# A minibinder for a Rhizoctonia solani BTB domain-containing protein

An arginine stands on an exposed strand of the target, a BTB domain-containing protein from Rhizoctonia solani, offering a backbone to pair with, a long side chain to lean on and a positive charge. A 92-residue minibinder is modelled against this strand.

Target sequence: MLSYNALISSSPPNPQVPNAPTSTNPQEVLPSYDFVGTIIKLQVNDVVFRIPEPQISKFASLKKLVEDARKADPHNLTLTITVRDTSELASDFLSTFSLFDTLVGLVDSSTESLISAARISTKYDYPKLRTLCIQELEKRTIGTMDRLRIGRTLGLTSWEDRACKELSERAEMITREEMLALGVDAYFQVASAREKQLRDERYPPKPTFNWRRDED

Starting binder: MSEDDAGRKPSEYLFFNYRGNLYSVPVYAFEEGDERKLRGYLELPNLEGGEPRSVTIVVLDDEDAAPVLERAARAAVARVYAADDARRRRRR

Structure prediction before any mutation:
């Protein structure tokens, strides 16, 4: 009973479907669900993504590439844009675009897919997706070193600070691998905080009658 | 999925919209006889909660390959919705 007899002979009244589809243009009577807009070829290294322009345009940086390509060749109906950073990861783009698949929602997505999508949406300027991915990541259980790495990847200073604070306060020593991952500046801050904590436990600060005049 | 494609990376991914949802089709190039062909794998929407279904679409690898593959994939999704719409009408 899918539609054509109801549309041709007599259709039930409804506010959104034309009640008298006597059009001589059959394509104009097709359901609005079947959108066939311009397709953009996005080249990421050796992988080609053929993506509807509205989906590409959600990323402001990619939208600009499409607009620039169209200006350079206004009569070309098939536009190709290329990601200039040859170190870019096609797998991250795949994870990002796959989040719009009907079979995958943000809640059901892997932590790795959310990190990929957050990175791509950050770099190519899709703030709504970045925000949603980070909100979902905040709900996940994430180890301290993973939180540090994710925070650096996504430019989340609060995540980096939390990770360093956890390392400063935990009982276990900082491992060699953790030191290397932290890097010199972050390790110095963590080690200094740990040393001060140990010193304060051994030599507790005494109350002082400390009056200070303005001293430089 | 064909065993010939297992372990290979797709050369292209085709995305299309249907009823406000974005579908993805990994596409593999292959040769059969003297002809170059493309094989796309489409996972169908699971509207009834049964076993997942997929279809394989094969086209000649020529200048019309991508639009032909997209149209076939879109038609496969449309048939799933058409069947679902018909079932909903009968239950009334």
């Amino acid at each position: 009973m899918l539609s054509y007899n109801a549309l041709i002979s007599s259709s039930p009244p409804n506010p959104q479907v034309p009640n008298a589809p006597t059009s001589t243009n059959p394509q104009e009577v097709l359901p609005s669900y079947d959108f066939v807009g311009t397709i953009i070829k996005l080249q990421v290294n050796d992988v080609v993504f053929r993506i509807p322009e509205p989906q590409i345009s959600k990323f402001a940086s990619l939208k600009k590439l499409v607009e620039d390509a169209r200006k350079a060749d206004p009569h070309n109906l098939t536009l190709t844009i290329t990601v200039r950073d040859t170190s870019e990861l096609a797998s991250d783009f795949l994870s990002t675009f796959s989040l719009f698949d009907t079979l995958v929602g943000l809640v059901d997505s892997s932590t790795e897919s959310l990190i990929s999508a957050a990175r791509i949406s950050t770099k190519y300027d899709y703030p709504k997706l970045r925000t949603l991915c980070i909100q979902e990541l905040e709900k996940r259980t994430i180890g301290t070193m993973d939180r540090l790495r994710i925070g650096r990847t996504l430019g989340l200073t609060s995540w980096e600070d939390r990770a360093c604070k956890e390392l400063s306060e935990r009982a276990e020593m900082i491992t060699r691998e953790e030191m290397l991952a932290l890097g010199v500046d972050a390790y110095f801050q963590v080690a200094s905080a740990r040393e001060k904590q140990l010193r304060d436990e051994r030599y507790p600060p005494k109350p002082t009658f400390n009056w200070r005049r303005d001293e430089d | 999925m064909s065993e010939d494609d297992a372990g290979r990376k797709p050369s292209e991914y085709l995305f299309f919209n249907y009823r406000g949802n974005l579908y993805s089709v990994p596409v593999y190039a292959f040769e059969e006889g003297d002809e170059r062909k493309l094989r796309g794998y489409l996972e169908l929407p699971n509207l009834e909660g049964g076993e997942p279904r997929s279809v394989t679409i094969v086209v000649l690898d020529d200048e019309d390959a991508a639009p032909v593959l997209e149209r076939a994939a879109r038609a496969a999704v449309a048939r799933v919705y058409a069947a679902d719409d018909a079932r909903r009408r009968r239950r009334r």

Every structure and binding outcome here comes from computation, not experiment.

Initially, the binder's first strand pairs with target Val48 and Arg50 through backbone hydrogen bonds at Tyr13 and Phe15. Binder Glu12 forms a salt bridge with Arg50, and Leu22, on the second strand, touches target Pro52, Gln55 and Phe100. Each mutant swaps binder residues in the best design so far, beginning with this one.

## 1. Positions 12 and 22

The binder with glutamate 12 to tyrosine and leucine 22 to isoleucine is predicted to fall far short of the starting design. No reliable complex emerges. Tyrosine cannot form the salt bridge to target Arg50, and isoleucine branches nearer the backbone, perhaps fitting poorly against Pro52 and Phe100. Either could be responsible.

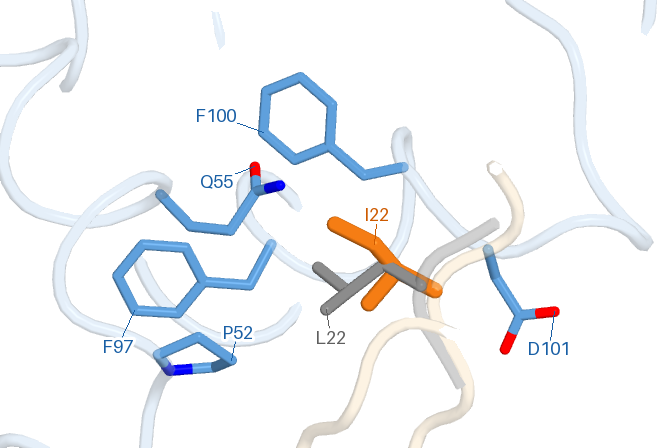
Leucine 22 to isoleucine, overlaid on the earlier pose near target Pro52, Gln55 and Phe100, with the old side chain gray, the new orange and target residues blue. Each close-up shows one of several predicted models, with close polar atoms joined by dashes; the text follows the consensus of the predictions, so the two can differ.

## 2. Position 12

The glutamate 12 to aspartate variant is a far weaker predicted binder, with no dependable pose. Aspartate keeps the charge but is one carbon shorter. In this design, it may not replace glutamate's contacts with target Val48 and Arg50.

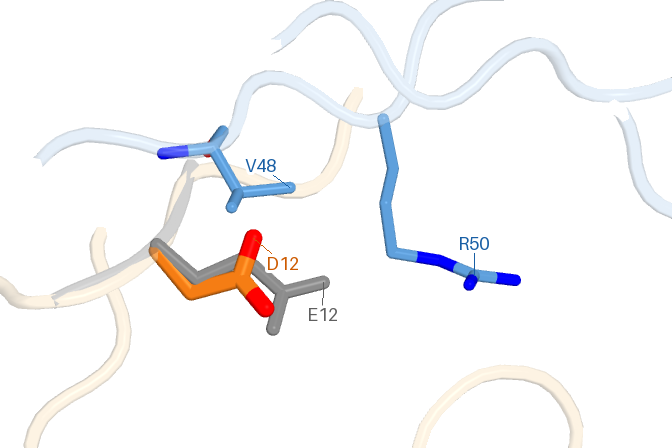
Glutamate 12 to aspartate, overlaid on the earlier pose near target Val48 and Arg50.

## 3. Positions 15 and 43

Phenylalanine 15 to valine with glutamate 43 to lysine is predicted to bind far more loosely, and its placement is uncertain. Phe15 lies against target Ile51 and Phe97, a nonpolar surface that little valine may not reach. Glu43 has no lasting target contact, though its charge reversal could also matter.

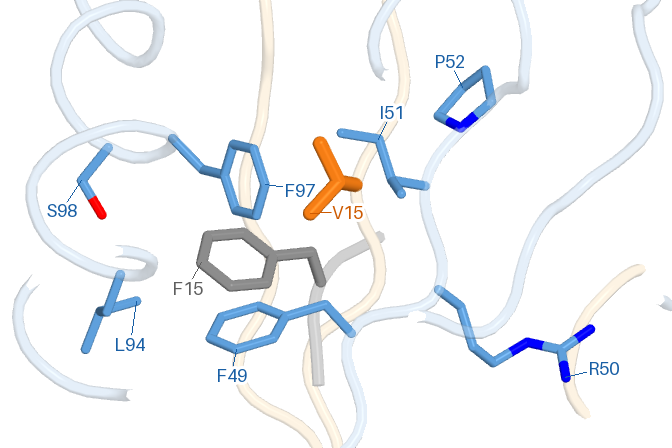
Phenylalanine 15 to valine near target Ile51 and Phe97.

## 4. Positions 13 and 22

The mutant with tyrosine 13 to arginine and leucine 22 to asparagine is expected to bind far less avidly. It finds no convincing pose. Tyr13 covers target Val47, Phe49 and Leu94, while Leu22 meets Pro52 and Phe100, so both swaps plausibly put polar groups where nonpolar ones fit better.

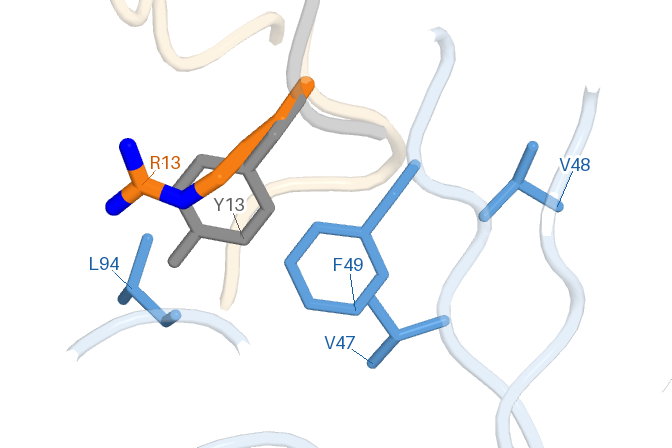
Tyrosine 13 to arginine, overlaid on the earlier pose near target Val47, Phe49 and Leu94.

## 5. Positions 18 and 66

With tyrosine 18 to lysine and alanine 66 to phenylalanine, predicted affinity improves. Tyr18 rested against target Asp34, whereas lysine only grazes Tyr33 and Asp34. On the binder's helix, Phe66 keeps alanine's contact with target Arg50, and its ring may give the arginine a broader surface. The binder moves and its Leu14 leaves Arg50, so the credit is hard to assign. Both swaps are kept.

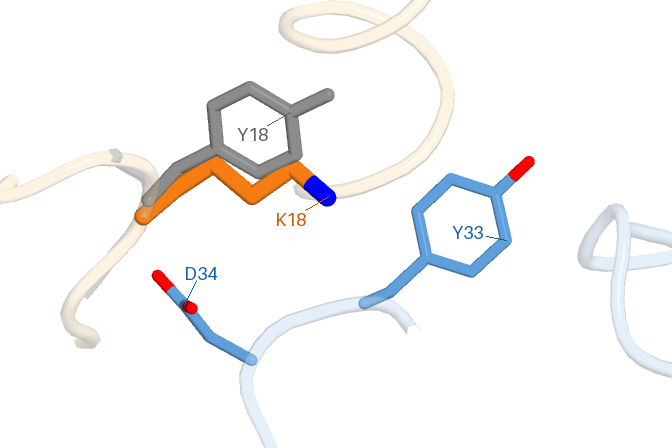
Tyrosine 18 to lysine near target Tyr33 and Asp34, with the old binder overlaid on the new pose.

## 6. Position 32

The binder with glutamate 32 to aspartate roughly matches the best design so far in predicted binding. The pose moves, but neither acid on this second-strand site stays in touch with the target. The swap is dropped.

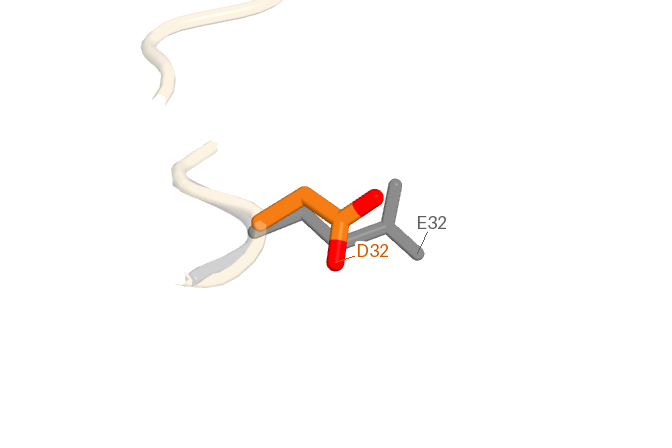
Glutamate 32 to aspartate, with the old binder overlaid on the new pose and no target residue close enough to draw.

## 7. Positions 13 and 55

The variant with tyrosine 13 to aspartate and valine 55 to leucine is a far weaker predicted binder. It cannot be placed reliably. Binder Val55 makes no sustained contact, so the likelier cause is trading a ring for a charge beside target Val47, Phe49 and Leu94.

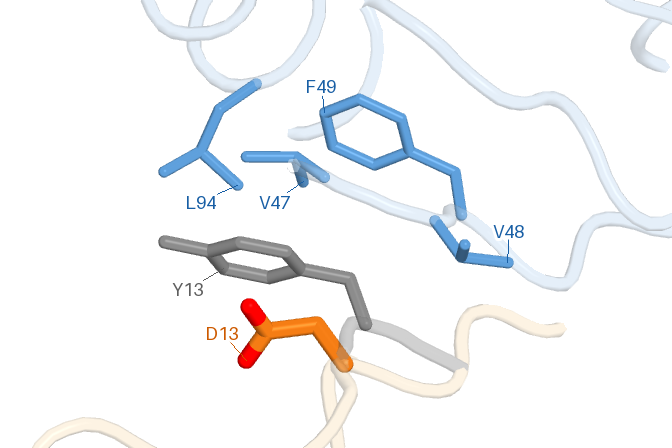
Tyrosine 13 to aspartate near target Val47, Phe49 and Leu94.

## 8. Position 9

Lysine 9 to arginine is probably indistinguishable in predicted binding from the best design so far. This loop lysine only brushes target Asp46 and Val47. Arginine keeps the charge but makes no stable contact in the shifted pose, and is not retained.

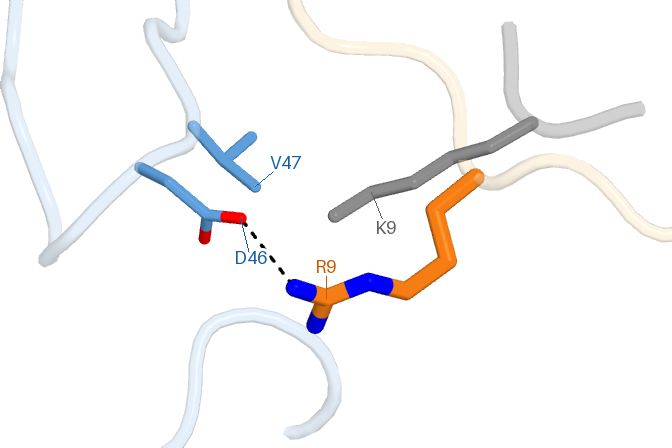
Lysine 9 to arginine near target Asp46 and Val47.

## 9. Position 57

The isoleucine 57 to proline mutant is expected to bind less avidly. It loses only a faint contact with target Pro15. Proline, however, lacks a backbone hydrogen-bond donor and may distort the binder's fourth strand, which could explain the altered pose.

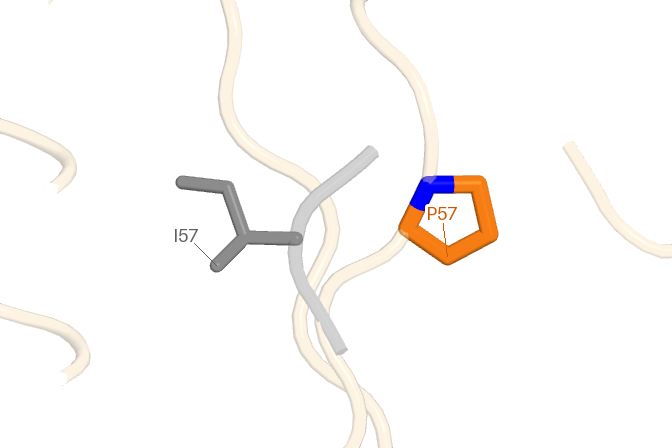
Isoleucine 57 to proline, with the old binder overlaid on the new pose and no target residue close enough to draw.

## 10. Positions 12 and 58

With glutamate 12 to glutamine and valine 58 to tryptophan, predicted affinity is essentially unaltered. Glutamine still touches target Val48 and replaces the Arg50 salt bridge with a hydrogen bond, suggesting that a neutral partner can serve here. Trp58 loses valine's glancing contacts with target Ser11, Pro12 and Pro13. Neither swap is kept.

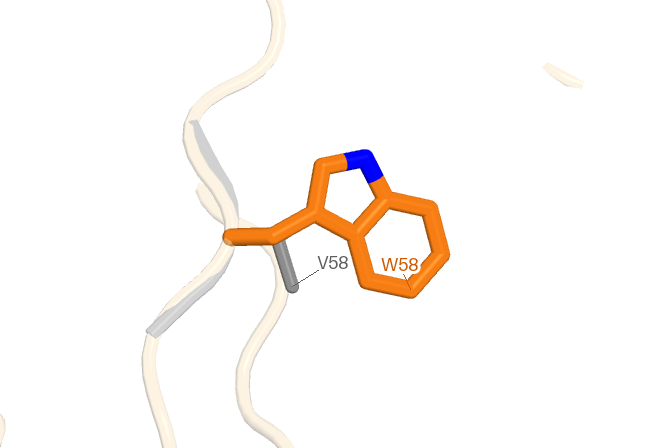
Valine 58 to tryptophan, with the old binder overlaid on the new pose and no target residue close enough to draw.

## 11. Position 58

The binder with valine 58 to threonine is expected to perform about as well as the best design so far. Threonine, similar in shape but polar, gives up the same marginal contacts, apparently at little cost. Valine stays.

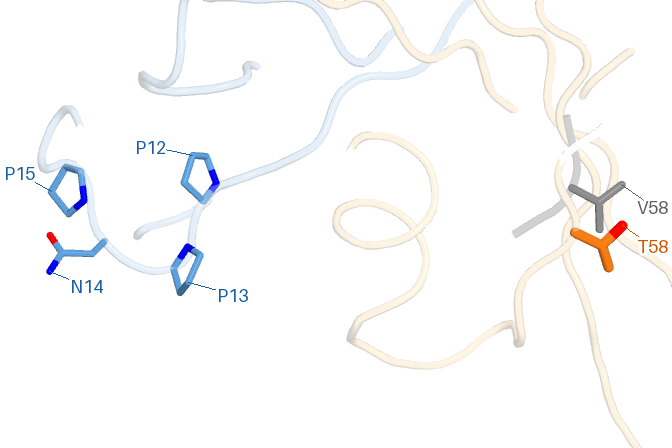
Valine 58 to threonine near target Pro12, Pro13, Asn14 and Pro15.

## 12. Position 55

The valine 55 to lysine variant shows little difference in predicted binding. Neither side chain engages the target steadily, which probably explains why a charge is tolerated on this part of the fourth strand. The swap is set aside.

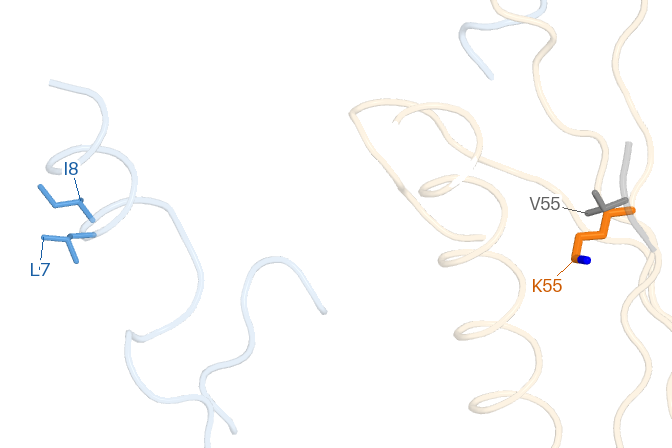
Valine 55 to lysine near target Leu7 and Ile8.

## 13. Position 22

Leucine 22 to tryptophan is predicted to bind more tightly than the best design so far. Tryptophan keeps the contacts with target Pro52, Gln55 and Phe100 and extends to Asp101. Its broad ring seems to cover this patch more fully. As the pose adjusts, binder Lys18 also settles against target Asp34. Trp22 is carried forward.

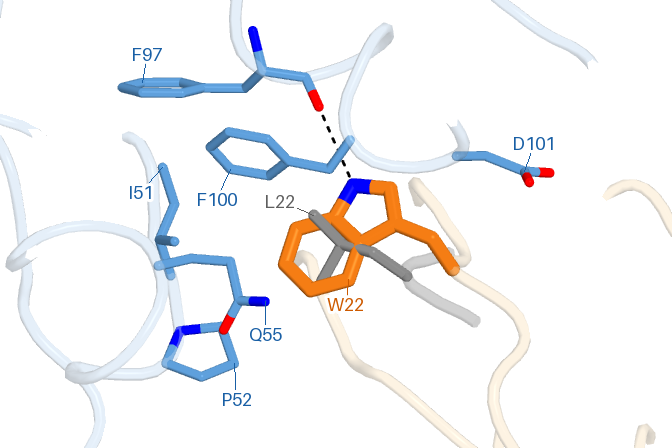
Leucine 22 to tryptophan near target Pro52, Gln55, Phe100 and Asp101.

## 14. Positions 9 and 15

The mutant with lysine 9 to methionine and phenylalanine 15 to methionine is expected to bind less avidly. Position 9 has no persistent contact before or after. Met15 preserves the backbone bond to target Arg50 and still touches Ile51 and Phe97, but a flexible chain may fit less snugly than a ring. Binder Lys18 also loses its packing against Asp34, so the cause remains open.

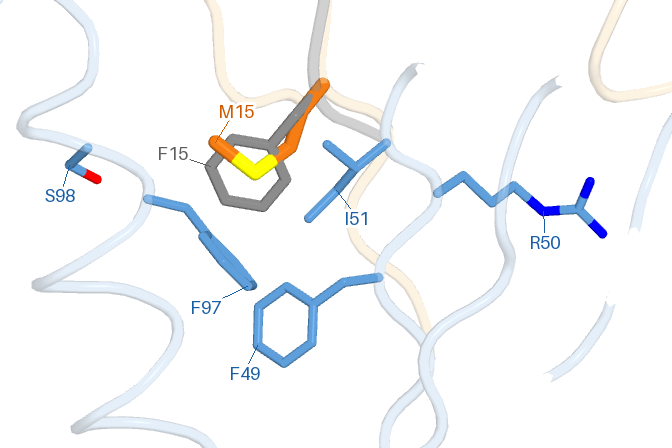
Phenylalanine 15 to methionine near target Ile51 and Phe97, with the old binder overlaid on the new pose.

## 15. Positions 15 and 19

With phenylalanine 15 to asparagine and arginine 19 to leucine, predicted affinity is severely compromised. No trustworthy pose remains. Loop residue Arg19 has no regular target contact by now, so suspicion falls on the small, polar asparagine facing target Ile51 and Phe97.

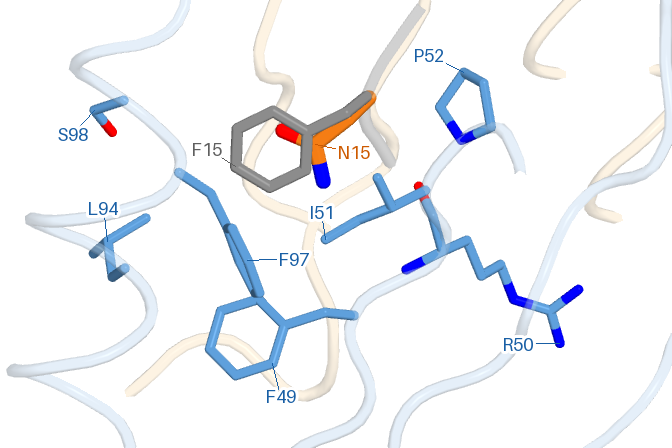
Phenylalanine 15 to asparagine, overlaid on the earlier pose near target Ile51 and Phe97.

## 16. Position 37

The binder with lysine 37 to leucine is predicted to underperform the best design so far. The pose changes, but neither residue on this third-strand site holds a target contact. The contacts do not explain the loss.

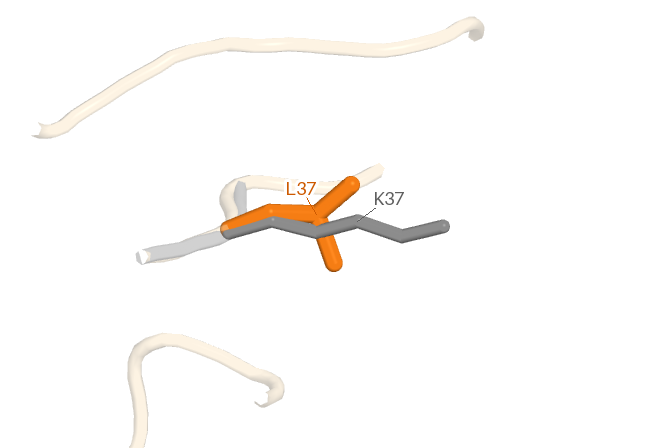
Lysine 37 to leucine, with the old binder overlaid on the new pose and no target residue close enough to draw.

## 17. Positions 12 and 18

The variant with glutamate 12 to aspartate and lysine 18 to tyrosine is a stronger predicted binder, and both swaps are kept. Asp12 leaves target Val48 but retains the Arg50 salt bridge. The restored Tyr18 gives up lysine's packing and salt bridge with target Asp34. These losses do not explain the gain, although the pose also shifts.

This sequence differs from mutant 2 only by Trp22 and Phe66, which together may steady the complex enough to accommodate the shorter acid.

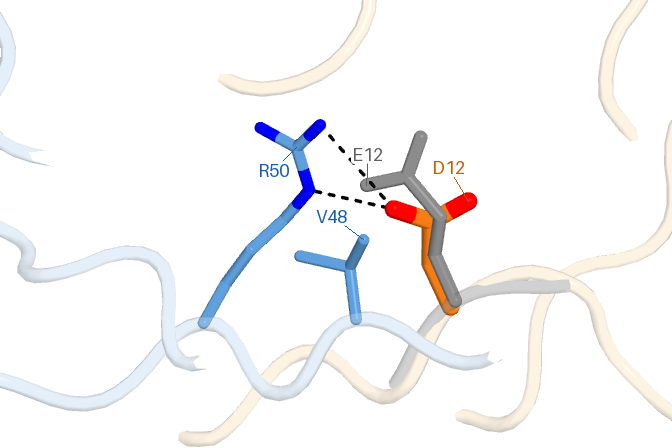
Glutamate 12 to aspartate near target Val48 and Arg50, with the old binder overlaid on the new pose.

## 18. Positions 62 and 79

Aspartate 62 to alanine with arginine 79 to tyrosine is predicted to bind far more loosely, with no credible pose. Loop residue Asp62 has no steady target contact, and helical Arg79 only skims target Leu7. Removing these charges might disturb the binder's own fold, but the contacts give no clear answer.

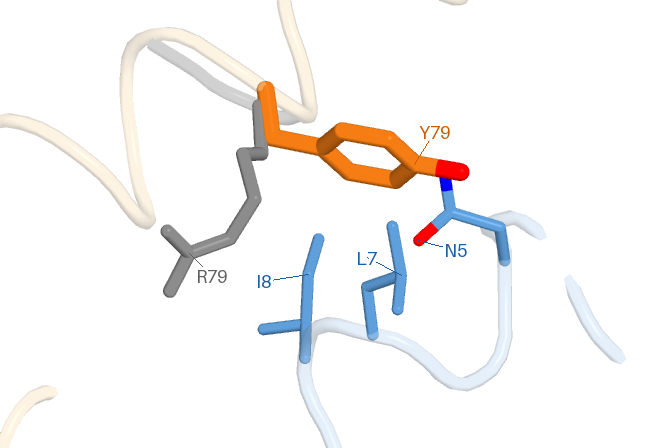
Arginine 79 to tyrosine, overlaid on the earlier pose near target Asn5, Leu7 and Ile8.

## What the target wants

The best design overall is mutant 17, with a confidently modelled interface and far better predicted binding than the start. Its net swaps are glutamate 12 to aspartate, leucine 22 to tryptophan and alanine 66 to phenylalanine.

Final binder: MSEDDAGRKPSDYLFFNYRGNWYSVPVYAFEEGDERKLRGYLELPNLEGGEPRSVTIVVLDDEDAFPVLERAARAAVARVYAADDARRRRRR

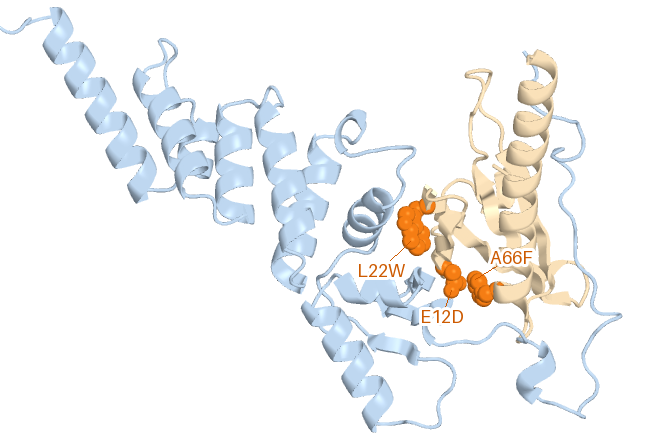
The final complex, with the target pale blue, the binder pale orange and side chains that differ from the start as orange spheres.

The predictions favor a binder strand paired with target Val48 and Arg50, here through the backbones of Ser11, Tyr13 and Phe15. They favor three large aromatic side chains: Tyr13 against target Val47, Phe49 and Leu94; Phe15 against Ile51 and Phe97; and Trp22 against Pro52, Gln55, Phe100 and Asp101. Only the gain from Trp22 is isolated by a single swap.

Target Arg50 appears best served by an acid or hydrogen-bonding partner at binder position 12, whose suitable length depends on the surrounding design, with Phe66 packed alongside. Binder Lys9 adds a salt bridge to target Asp46 in the final model, while a bridge to Asp34 seems dispensable.

The predictions argue against small or charged replacements for the three aromatics, though these were always tested alongside other swaps. They also discourage proline at binder position 57 and stripping charges from Lys37 or the Asp62 and Arg79 pair, even though these residues have little or no contact with the target.